Side chains at the interface of a minibinder for ribosome-binding factor A

The starting design is a 64-residue minibinder whose three helices all lie against bacterial ribosome-binding factor A. No binding was measured, and every structure and outcome here comes from computational prediction.

Target: MSRSARVGDLLIEELSDLLLREIKDPRIGFVTITEAEVSDDLRHARVYVVTHETGEERQRTLEGLQSARSYLRAALGRRLRLRYIPELTFCIDETLERGLRIHEILKSLETGEKLDGQGS

Starting design: MSEETLRKMTAENSDIIRSAVHSGKRTREDDEKIVTSIAALIIILTANGKSPEEIAAIIRRAYQ

Modelled complex:
């Protein structure tokens, strides 16, 4: 595992906890992190998030995350023993919009689960 | 990502789903968390080589 990949894992873990437990900004809707890409020089990280939101709500959440970057970076500095905390850029993860076959997964959920009720 | 990080992300999102499903109230916020965390599991697990059947099993367990 490369050093940039190890830092990416650390960012995912610590940012996920920060977003879940410490950031209670009502302007930021619910998000969860799917990936963190750290540059080879370890100075920049692109953090991908997924949300249920679309349109203006999604944009507002993204803007809220971007405005929180300095706070989040400072919080990471208190949690991590890194020589340099990468600059953060938040991006929406568009994997589902661009080609993931979500229907196959949803069908697997329907087909494989037998509960005590019949399809009510 | 590492297997350890994948396990932690899977557990976190599964816990979010489980908590929202069993809240008893099933508010709009609970539904949003469920949908968002299901999407996250699909994205993360697919990127790390899991099949649709494996992903479905993980999500299904979170509902229990």
């Amino acid at each position: 595992m490369s050093r940039s990949a190890r830092v990416g894992d650390l960012l995912i873990e610590e940012l996920s906890d920060l977003l879940l437990r410490e950031i209670k900004d009502p302007r930021i809707g619910f998000v969860t992190i799917t990936e963190a890409e750290v540059s080879d020089d370890l100075r920049h990280a692109r953090v991908y998030v997924v949300t249920h939101e679309t349109g203006e709500e999604r944009q507002r959440t993204l803007e809220g995350l971007q405005s929180a970057r300095s706070y989040l970076r400072a919080a990471l500095g208190r949690r991590l023993r890194l020589r340099y905390i990468p600059e953060l850029t938040f991006c929406i993860d568009e994997t589902l919009e661009r080609g993931l076959r979500i229907h196959e997964i949803l069908k697997s959920l329907e087909t494989g689960e037998k509960l005590d009720g019949q399809g009510s | 990502m590492s297997e350890e990080t994948l396990r932690k992300m899977t557990a976190e999102n599964s816990d979010i789903i489980r908590s929202a499903v069993h809240s008893g109230k099933r508010t709009r916020e609970d539904d949003e968390k469920i949908v968002t965390s299901i999407a996250a599991l699909i994205i993360i697990l697919t990127a790390n080589g899991k099949s649709p059947e494996e992903i479905a099993a993980i999500i299904r367990r979170a509902y229990q």

At the binder's N-terminal end, Ser2 and Thr5 hydrogen-bond to the target's Asp9, Thr5 and Lys8 engage its Glu13, and Met9 rests on its Ile12. The second helix crosses the target's strands, setting Thr36 against Phe30, Val31 and Val50, Ala40 against Thr32, and Ile43 and Ile44 against Thr34. The third helix meets the target's Ile105, Ser108 and Leu109.

Every replacement is made in the binder. Each mutant is compared with the parent, meaning the best design so far.

With tyrosine in place of Ala40, the mutant ranks far lower than the parent. The alanine's methyl group lies against the target's Thr32, whereas the mutant cannot be placed on the target with confidence. A phenol ring probably needs more room than this spot offers.

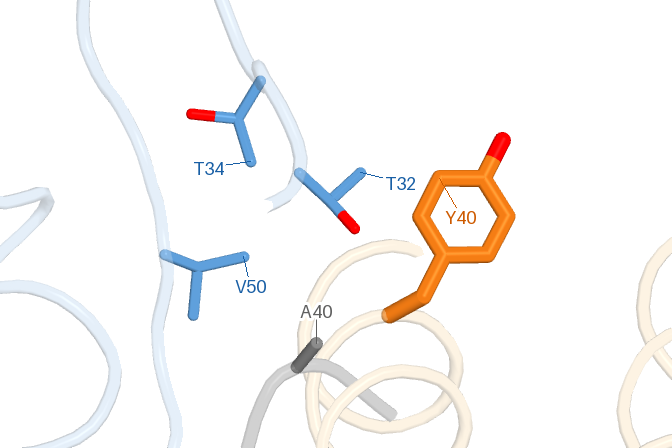
Tyrosine in place of Ala40 near the target's Thr32, Thr34 and Val50, with the old side chain gray, the new one orange and target residues blue. Each close-up shows one of several predicted models, with close polar atoms joined by dashes; only those that persist from model to model count as bonds in the text.

Tryptophan in place of Ser37 gives a large predicted loss. The serine only grazes the target's Phe30, and with tryptophan no reliable complex emerges. A light contact need not mean spare space, and the bulky indole may keep the helix from settling.

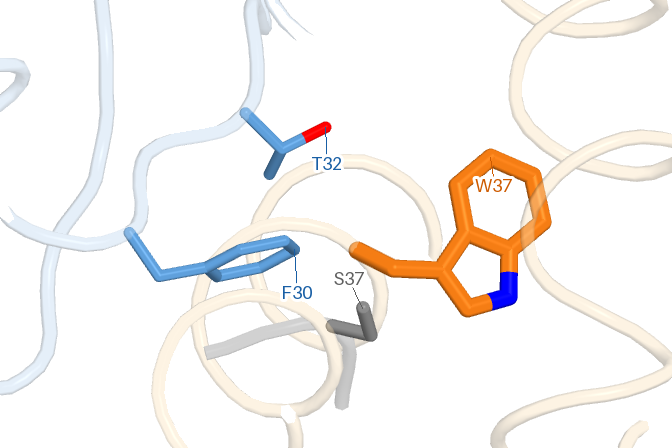
Tryptophan in place of Ser37, overlaid on the parent's pose, with the target's Phe30 and Thr32.

A mutant with lysine in place of Ile44 ranks far lower. Isoleucine covers the target's Thr34 with a branched, nonpolar surface, while the lysine mutant has no dependable pose. The likely cost is trading that fit for a charge that is hard to bury.

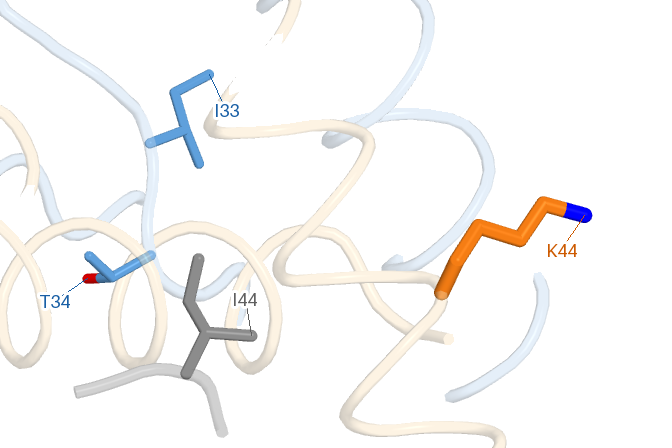
Lysine in place of Ile44, overlaid on the parent's pose, with the target's Ile33 and Thr34.

Phenylalanine in place of Met1, together with methionine in place of Ala56, ranks lower. Met1 only brushes the target, and the new ring settles against the target's Ile12 and Glu35. However, Met56 keeps only the target's Leu109, where alanine also touches Ser108, and the binder's Thr5 loses its hydrogen bond to the target's Glu13. Either replacement could be responsible.

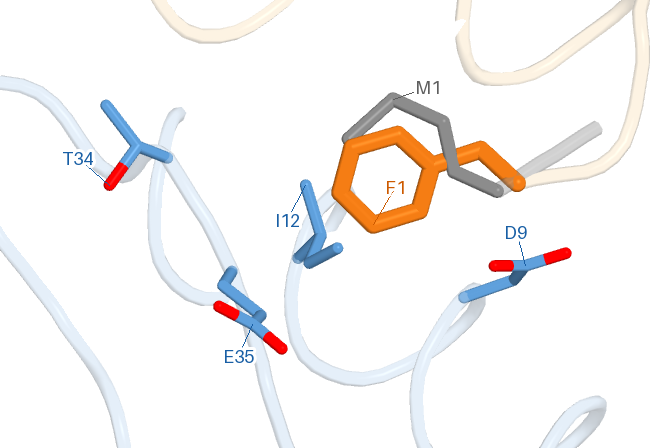
Phenylalanine in place of Met1, with the target's Asp9, Ile12, Thr34 and Glu35.

Asparagine in place of Met1 brings a large predicted loss. The methionine makes only glancing contacts, including with the target's Asp9, Ile12 and Thr34, yet the mutant's placement becomes uncertain. Such faint contacts do not explain so large an effect.

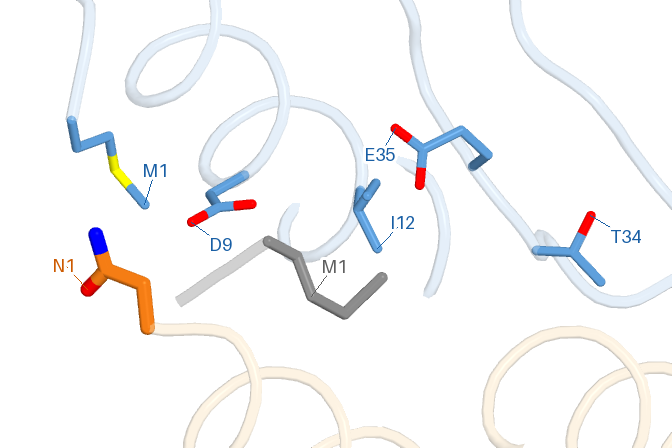
Asparagine in place of Met1, overlaid on the parent's pose, with the target's Asp9, Ile12, Thr34 and Glu35.

The mutant combining glutamate in place of Thr5 and glycine in place of Ala56 ranks far lower, and its pose is unresolved. Thr5 hydrogen-bonds to the target's Asp9 and Glu13, acids that would tend to repel a glutamate. Glycine removes the methyl that meets the target's Ser108 and Leu109, and it can loosen a helix. Both explanations are plausible, and this mutant cannot separate them.

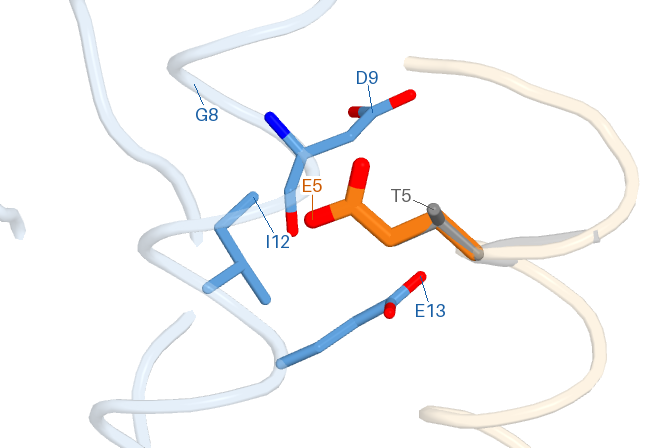
Glutamate in place of Thr5, overlaid on the parent's pose, with the target's Asp9, Ile12 and Glu13.

With arginine in place of Ala47, the mutant ranks higher. The alanine, on the second helix, has no lasting contact with the target. Arginine reaches across to form salt bridges with the target's Glu35 and Asp93 and a hydrogen bond with its Thr95. Its length and positive charge appear well matched to this acidic patch. This mutant becomes the parent.

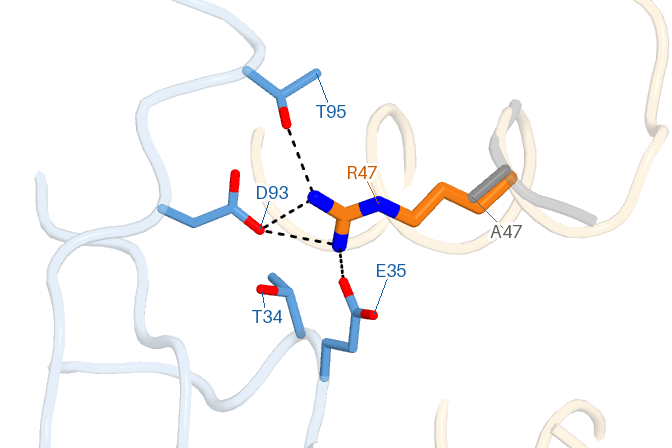
Arginine in place of Ala47, with the target's Thr34, Glu35, Asp93 and Thr95.

Glutamine in place of Met9 and leucine in place of Arg28 leave the ranking about level. Methionine lies against the target's Ile12 and Ser16, and glutamine keeps the former contact while hydrogen-bonding to the latter. Neither side chain at position 28 steadily engages the target. The binder's Ile55 and Ala56 lose contact with the target's Ile105 and Leu109 respectively, which may offset the new bond. The parent is retained.

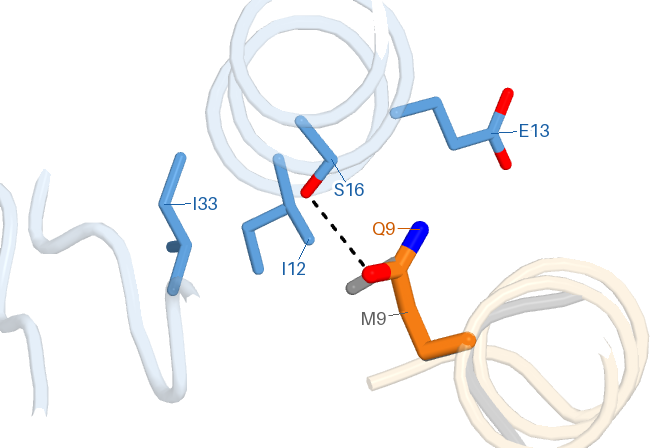
Glutamine in place of Met9, with the target's Ile12, Glu13 and Ser16.

For glutamate in place of Met9 with tyrosine in place of Glu53, the predicted loss is large. Glutamate makes the same contacts as glutamine, but brings a negative charge near the target's Glu13, which may be unfavorable. Tyr53 just skims the target's Leu115, where Glu53 has no regular partner, and the binder's Ile43 leaves the target's Val50. The loss cannot be assigned to position 9 alone.

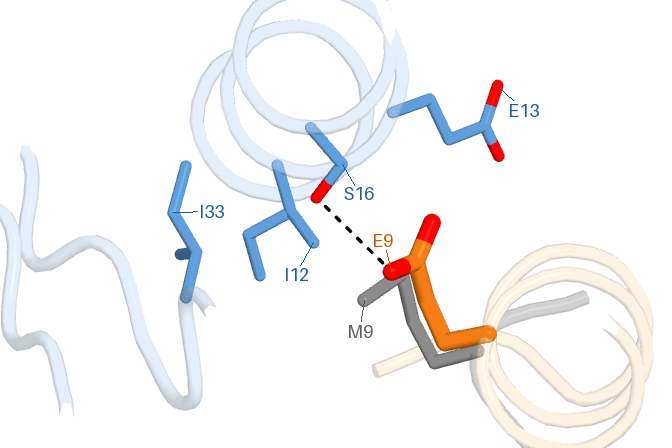
Glutamate in place of Met9, with the target's Ile12, Glu13 and Ser16.

Proline in place of Ser2, paired with histidine in place of Glu53, ranks far lower. Serine hydrogen-bonds to the target's Asp9 through both backbone and side chain. Proline has neither a backbone NH nor a hydroxyl, and simply rests against the target's Met1 and Asp9. The binder's Thr5 also lets go of the target's Glu13. This suggests a weakened N-terminal anchor, although His53, which has no stable target contact, may contribute.

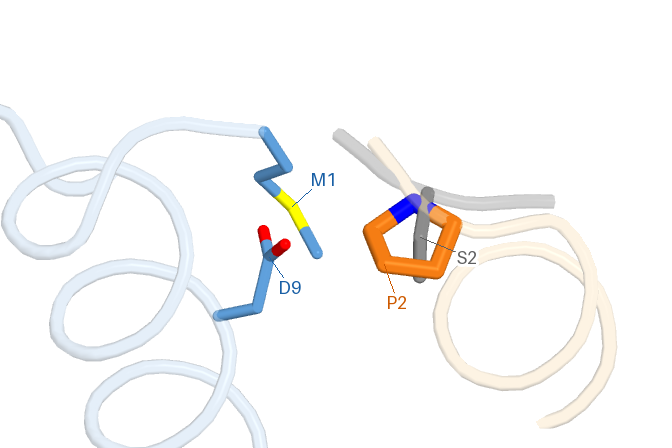
Proline in place of Ser2, with the target's Met1 and Asp9.

Asparagine in place of Met1 and methionine in place of Arg47 together give a large predicted loss. Asn1 makes only faint contacts, much as Met1 does. The uncharged Met47 gives up the bonds to the target's Glu35, Asp93 and Thr95, and the binder's Thr5 again parts from the target's Glu13. Losing the salt bridges probably matters, but Asn1 on its own already ranks far lower in the starting design.

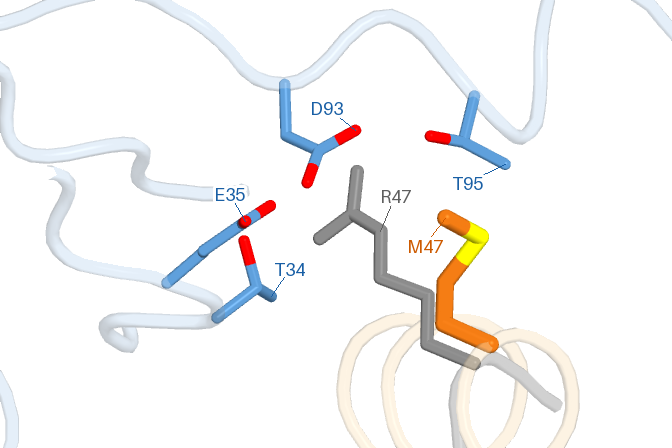
Methionine in place of Arg47, with the target's Glu35, Asp93 and Thr95.

With histidine in place of Thr5, the mutant ranks far lower. The ring lies against the target's Asp9 and Ile12 and lacks threonine's hydrogen bond to Glu13. The binder's Ser2 also loses a hydrogen bond to the target's Asp9, and its Met9 slips off the target's Ser16. A small hydroxyl-bearing side chain seems to fit here in a way that keeps its neighbors engaged.

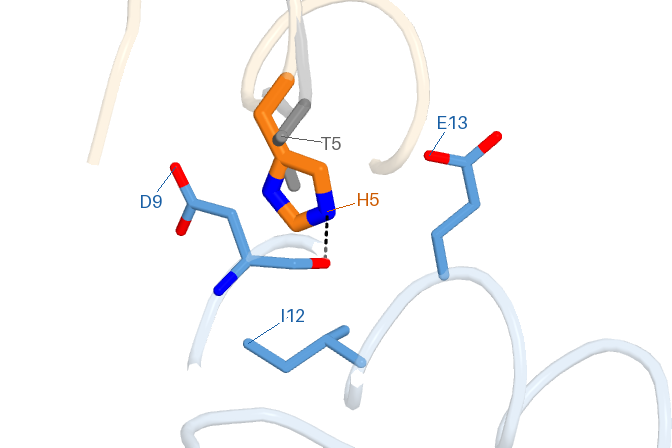
Histidine in place of Thr5, with the target's Asp9, Ile12 and Glu13.

Asparagine in place of Glu12 with lysine in place of Thr36 also ranks far lower. Thr36 nestles against the target's Phe30, Val31 and Val50 and hydrogen-bonds to the backbone of its His52. Lysine instead lies along the target's Leu20 and Phe30, and the whole binder shifts, its Ile16 leaving that Phe30. Asn12 loses the slight contacts of Glu12. A long, charged side chain at a snug site is the likelier cause, though it is not tested alone.

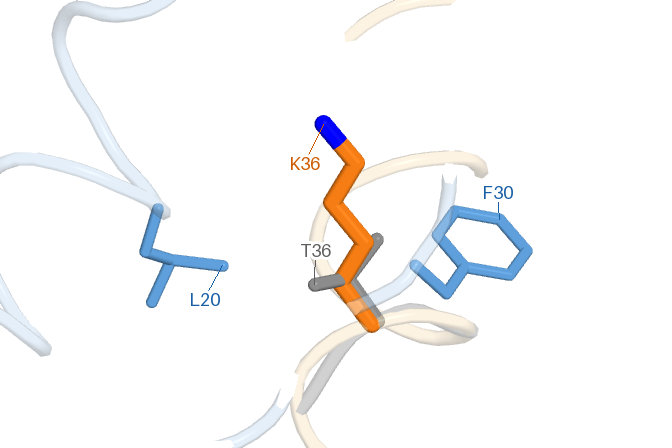
Lysine in place of Thr36, with the parent overlaid on the mutant's pose, beside the target's Leu20 and Phe30.

Tyrosine in place of Arg47 is a predicted loss. Tyrosine hydrogen-bonds to the target's Asp93 and Thr95, but being neutral it cannot form arginine's salt bridges with Glu35 and Asp93. Because this is a single replacement, it is good evidence that charge matters here beyond reach and hydrogen bonding.

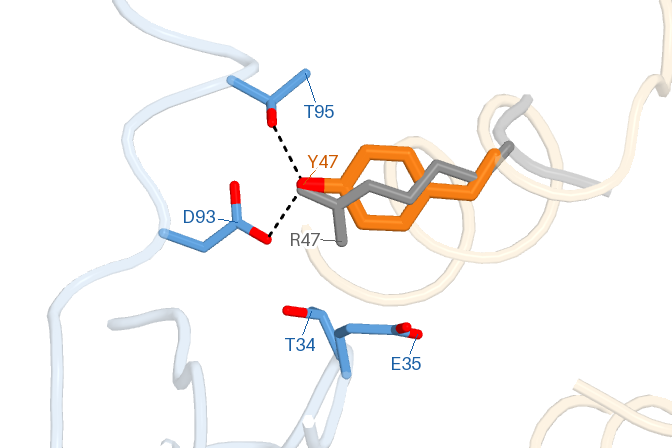
Tyrosine in place of Arg47, with the target's Glu35, Asp93 and Thr95.

Methionine in place of Glu12 together with methionine in place of Tyr63 ranks higher. Glu12 only skirts the target's Ser16, Asp17 and Leu20, whereas Met12 sits against Ser16 and removes a negative charge near Asp17. The binder's Asn13 gains a hydrogen bond to the target's Thr32, although its Glu32 loses one to the target's His52. Position 63 has no persistent target contact before or after, so Met12 offers the more visible explanation, but the gain belongs to the pair. Both are carried forward in the new parent.

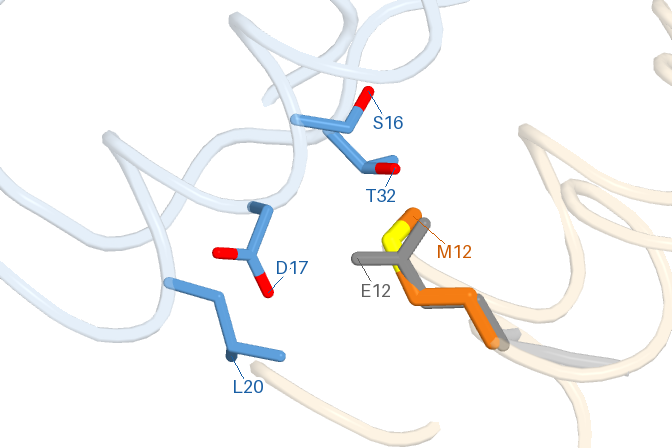
Methionine in place of Glu12, with the target's Ser16, Asp17 and Leu20.

A mutant with methionine in place of Ile16 and proline in place of Arg60 ranks lower. Met16 touches the target's Leu20 and Phe30, just as isoleucine does. Pro60 gives up arginine's hydrogen bond to the backbone of the target's Ser108 and may distort the third helix. That points toward proline without clearing Met16.

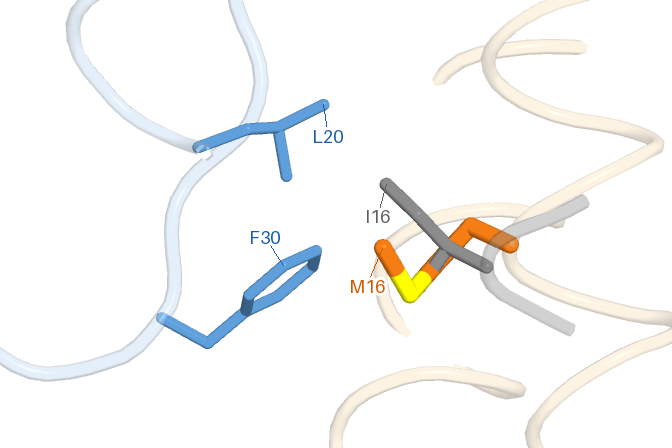
Methionine in place of Ile16, with the target's Leu20 and Phe30.

Leucine in place of Arg28, now alone, makes no appreciable difference to the ranking. Neither side chain holds a contact with the target, consistent with a tolerant position outside the interface. The parent keeps its arginine.

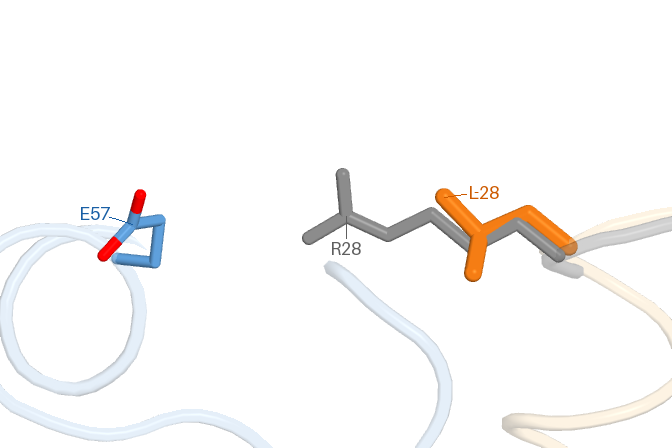
Leucine in place of Arg28, with the target's Glu57.

With tyrosine in place of Met9, the mutant ranks lower. Tyrosine keeps contact with the target's Ile12, exchanges Ser16 for Thr32 and Ile33, and hydrogen-bonds to the Ile33 backbone. Meanwhile, the binder's Asn13 loses its bond to the target's Thr32, and its Lys8 and Glu32 no longer lie against the target's Glu13 and His52. Despite some new contacts elsewhere, the rigid ring seems to disturb more than it adds.

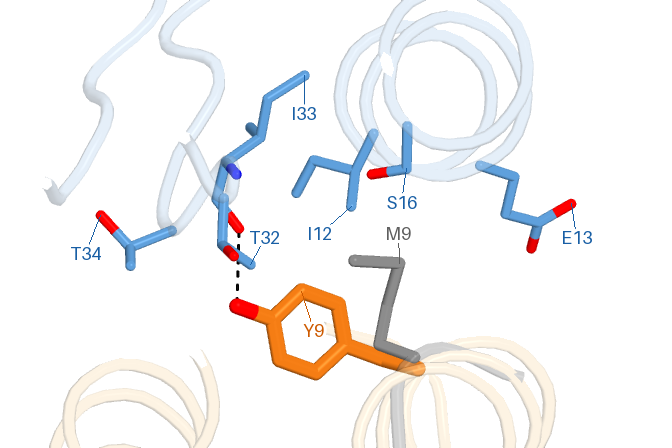
Tyrosine in place of Met9, with the target's Ile12, Ser16, Thr32 and Ile33.

Glutamine in place of Ser2 with arginine in place of Lys33 ranks about even with the parent. Gln2 gives up serine's side-chain bond to the target's Asp9 but keeps the backbone bond and touches the target's Met1. Arg33 lies on the target's Phe30 as lysine does. Set beside the proline mutant, this suggests that the backbone NH matters more than the hydroxyl at position 2. Neither replacement is kept.

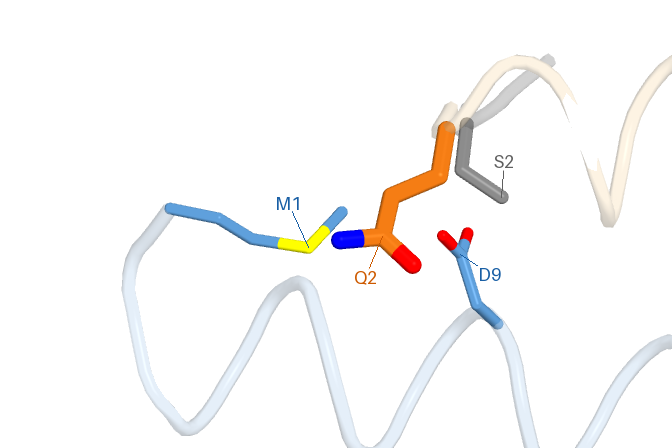
Glutamine in place of Ser2, with the target's Met1 and Asp9.

The best design overall carries arginine in place of Ala47, methionine in place of Glu12 and methionine in place of Tyr63. It ranks far higher than the starting design, and its interface is predicted with confidence.

Final design: MSEETLRKMTAMNSDIIRSAVHSGKRTREDDEKIVTSIAALIIILTRNGKSPEEIAAIIRRAMQ

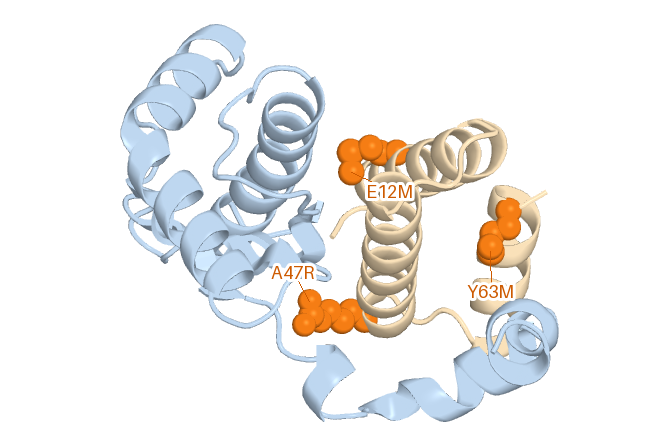
The final complex, with the target pale blue, the binder pale orange and side chains that differ from the start as orange spheres.

Against this target, the predictions favor a long, positive side chain at binder position 47, facing the target's Glu35, Asp93 and Thr95. Opposite the target's Asp9 and Glu13, they favor a backbone NH at position 2, threonine at 5 and an unchanged Met1, with Lys8 supplying a salt bridge. Flexible, uncharged side chains suit positions 9 and 12, by the target's Ile12 and Ser16, though the support for Met12 is shared with Met63.

Across the target's strands, the predictions favor a close fit, with threonine at binder position 36, small residues at 37 and 40, and isoleucine at 44 beside Ile43. The binder's Ala56 and Arg60 hold the third helix against the target's Ser108 and Leu109 in the model. The predictions discourage large rings at 5, 9, 37 and 40 and lysine at 44. Less certainly, since these come from paired replacements, they discourage lysine at 36, acids facing the target's acidic first helix, proline at 2 or 60, and glycine at 56.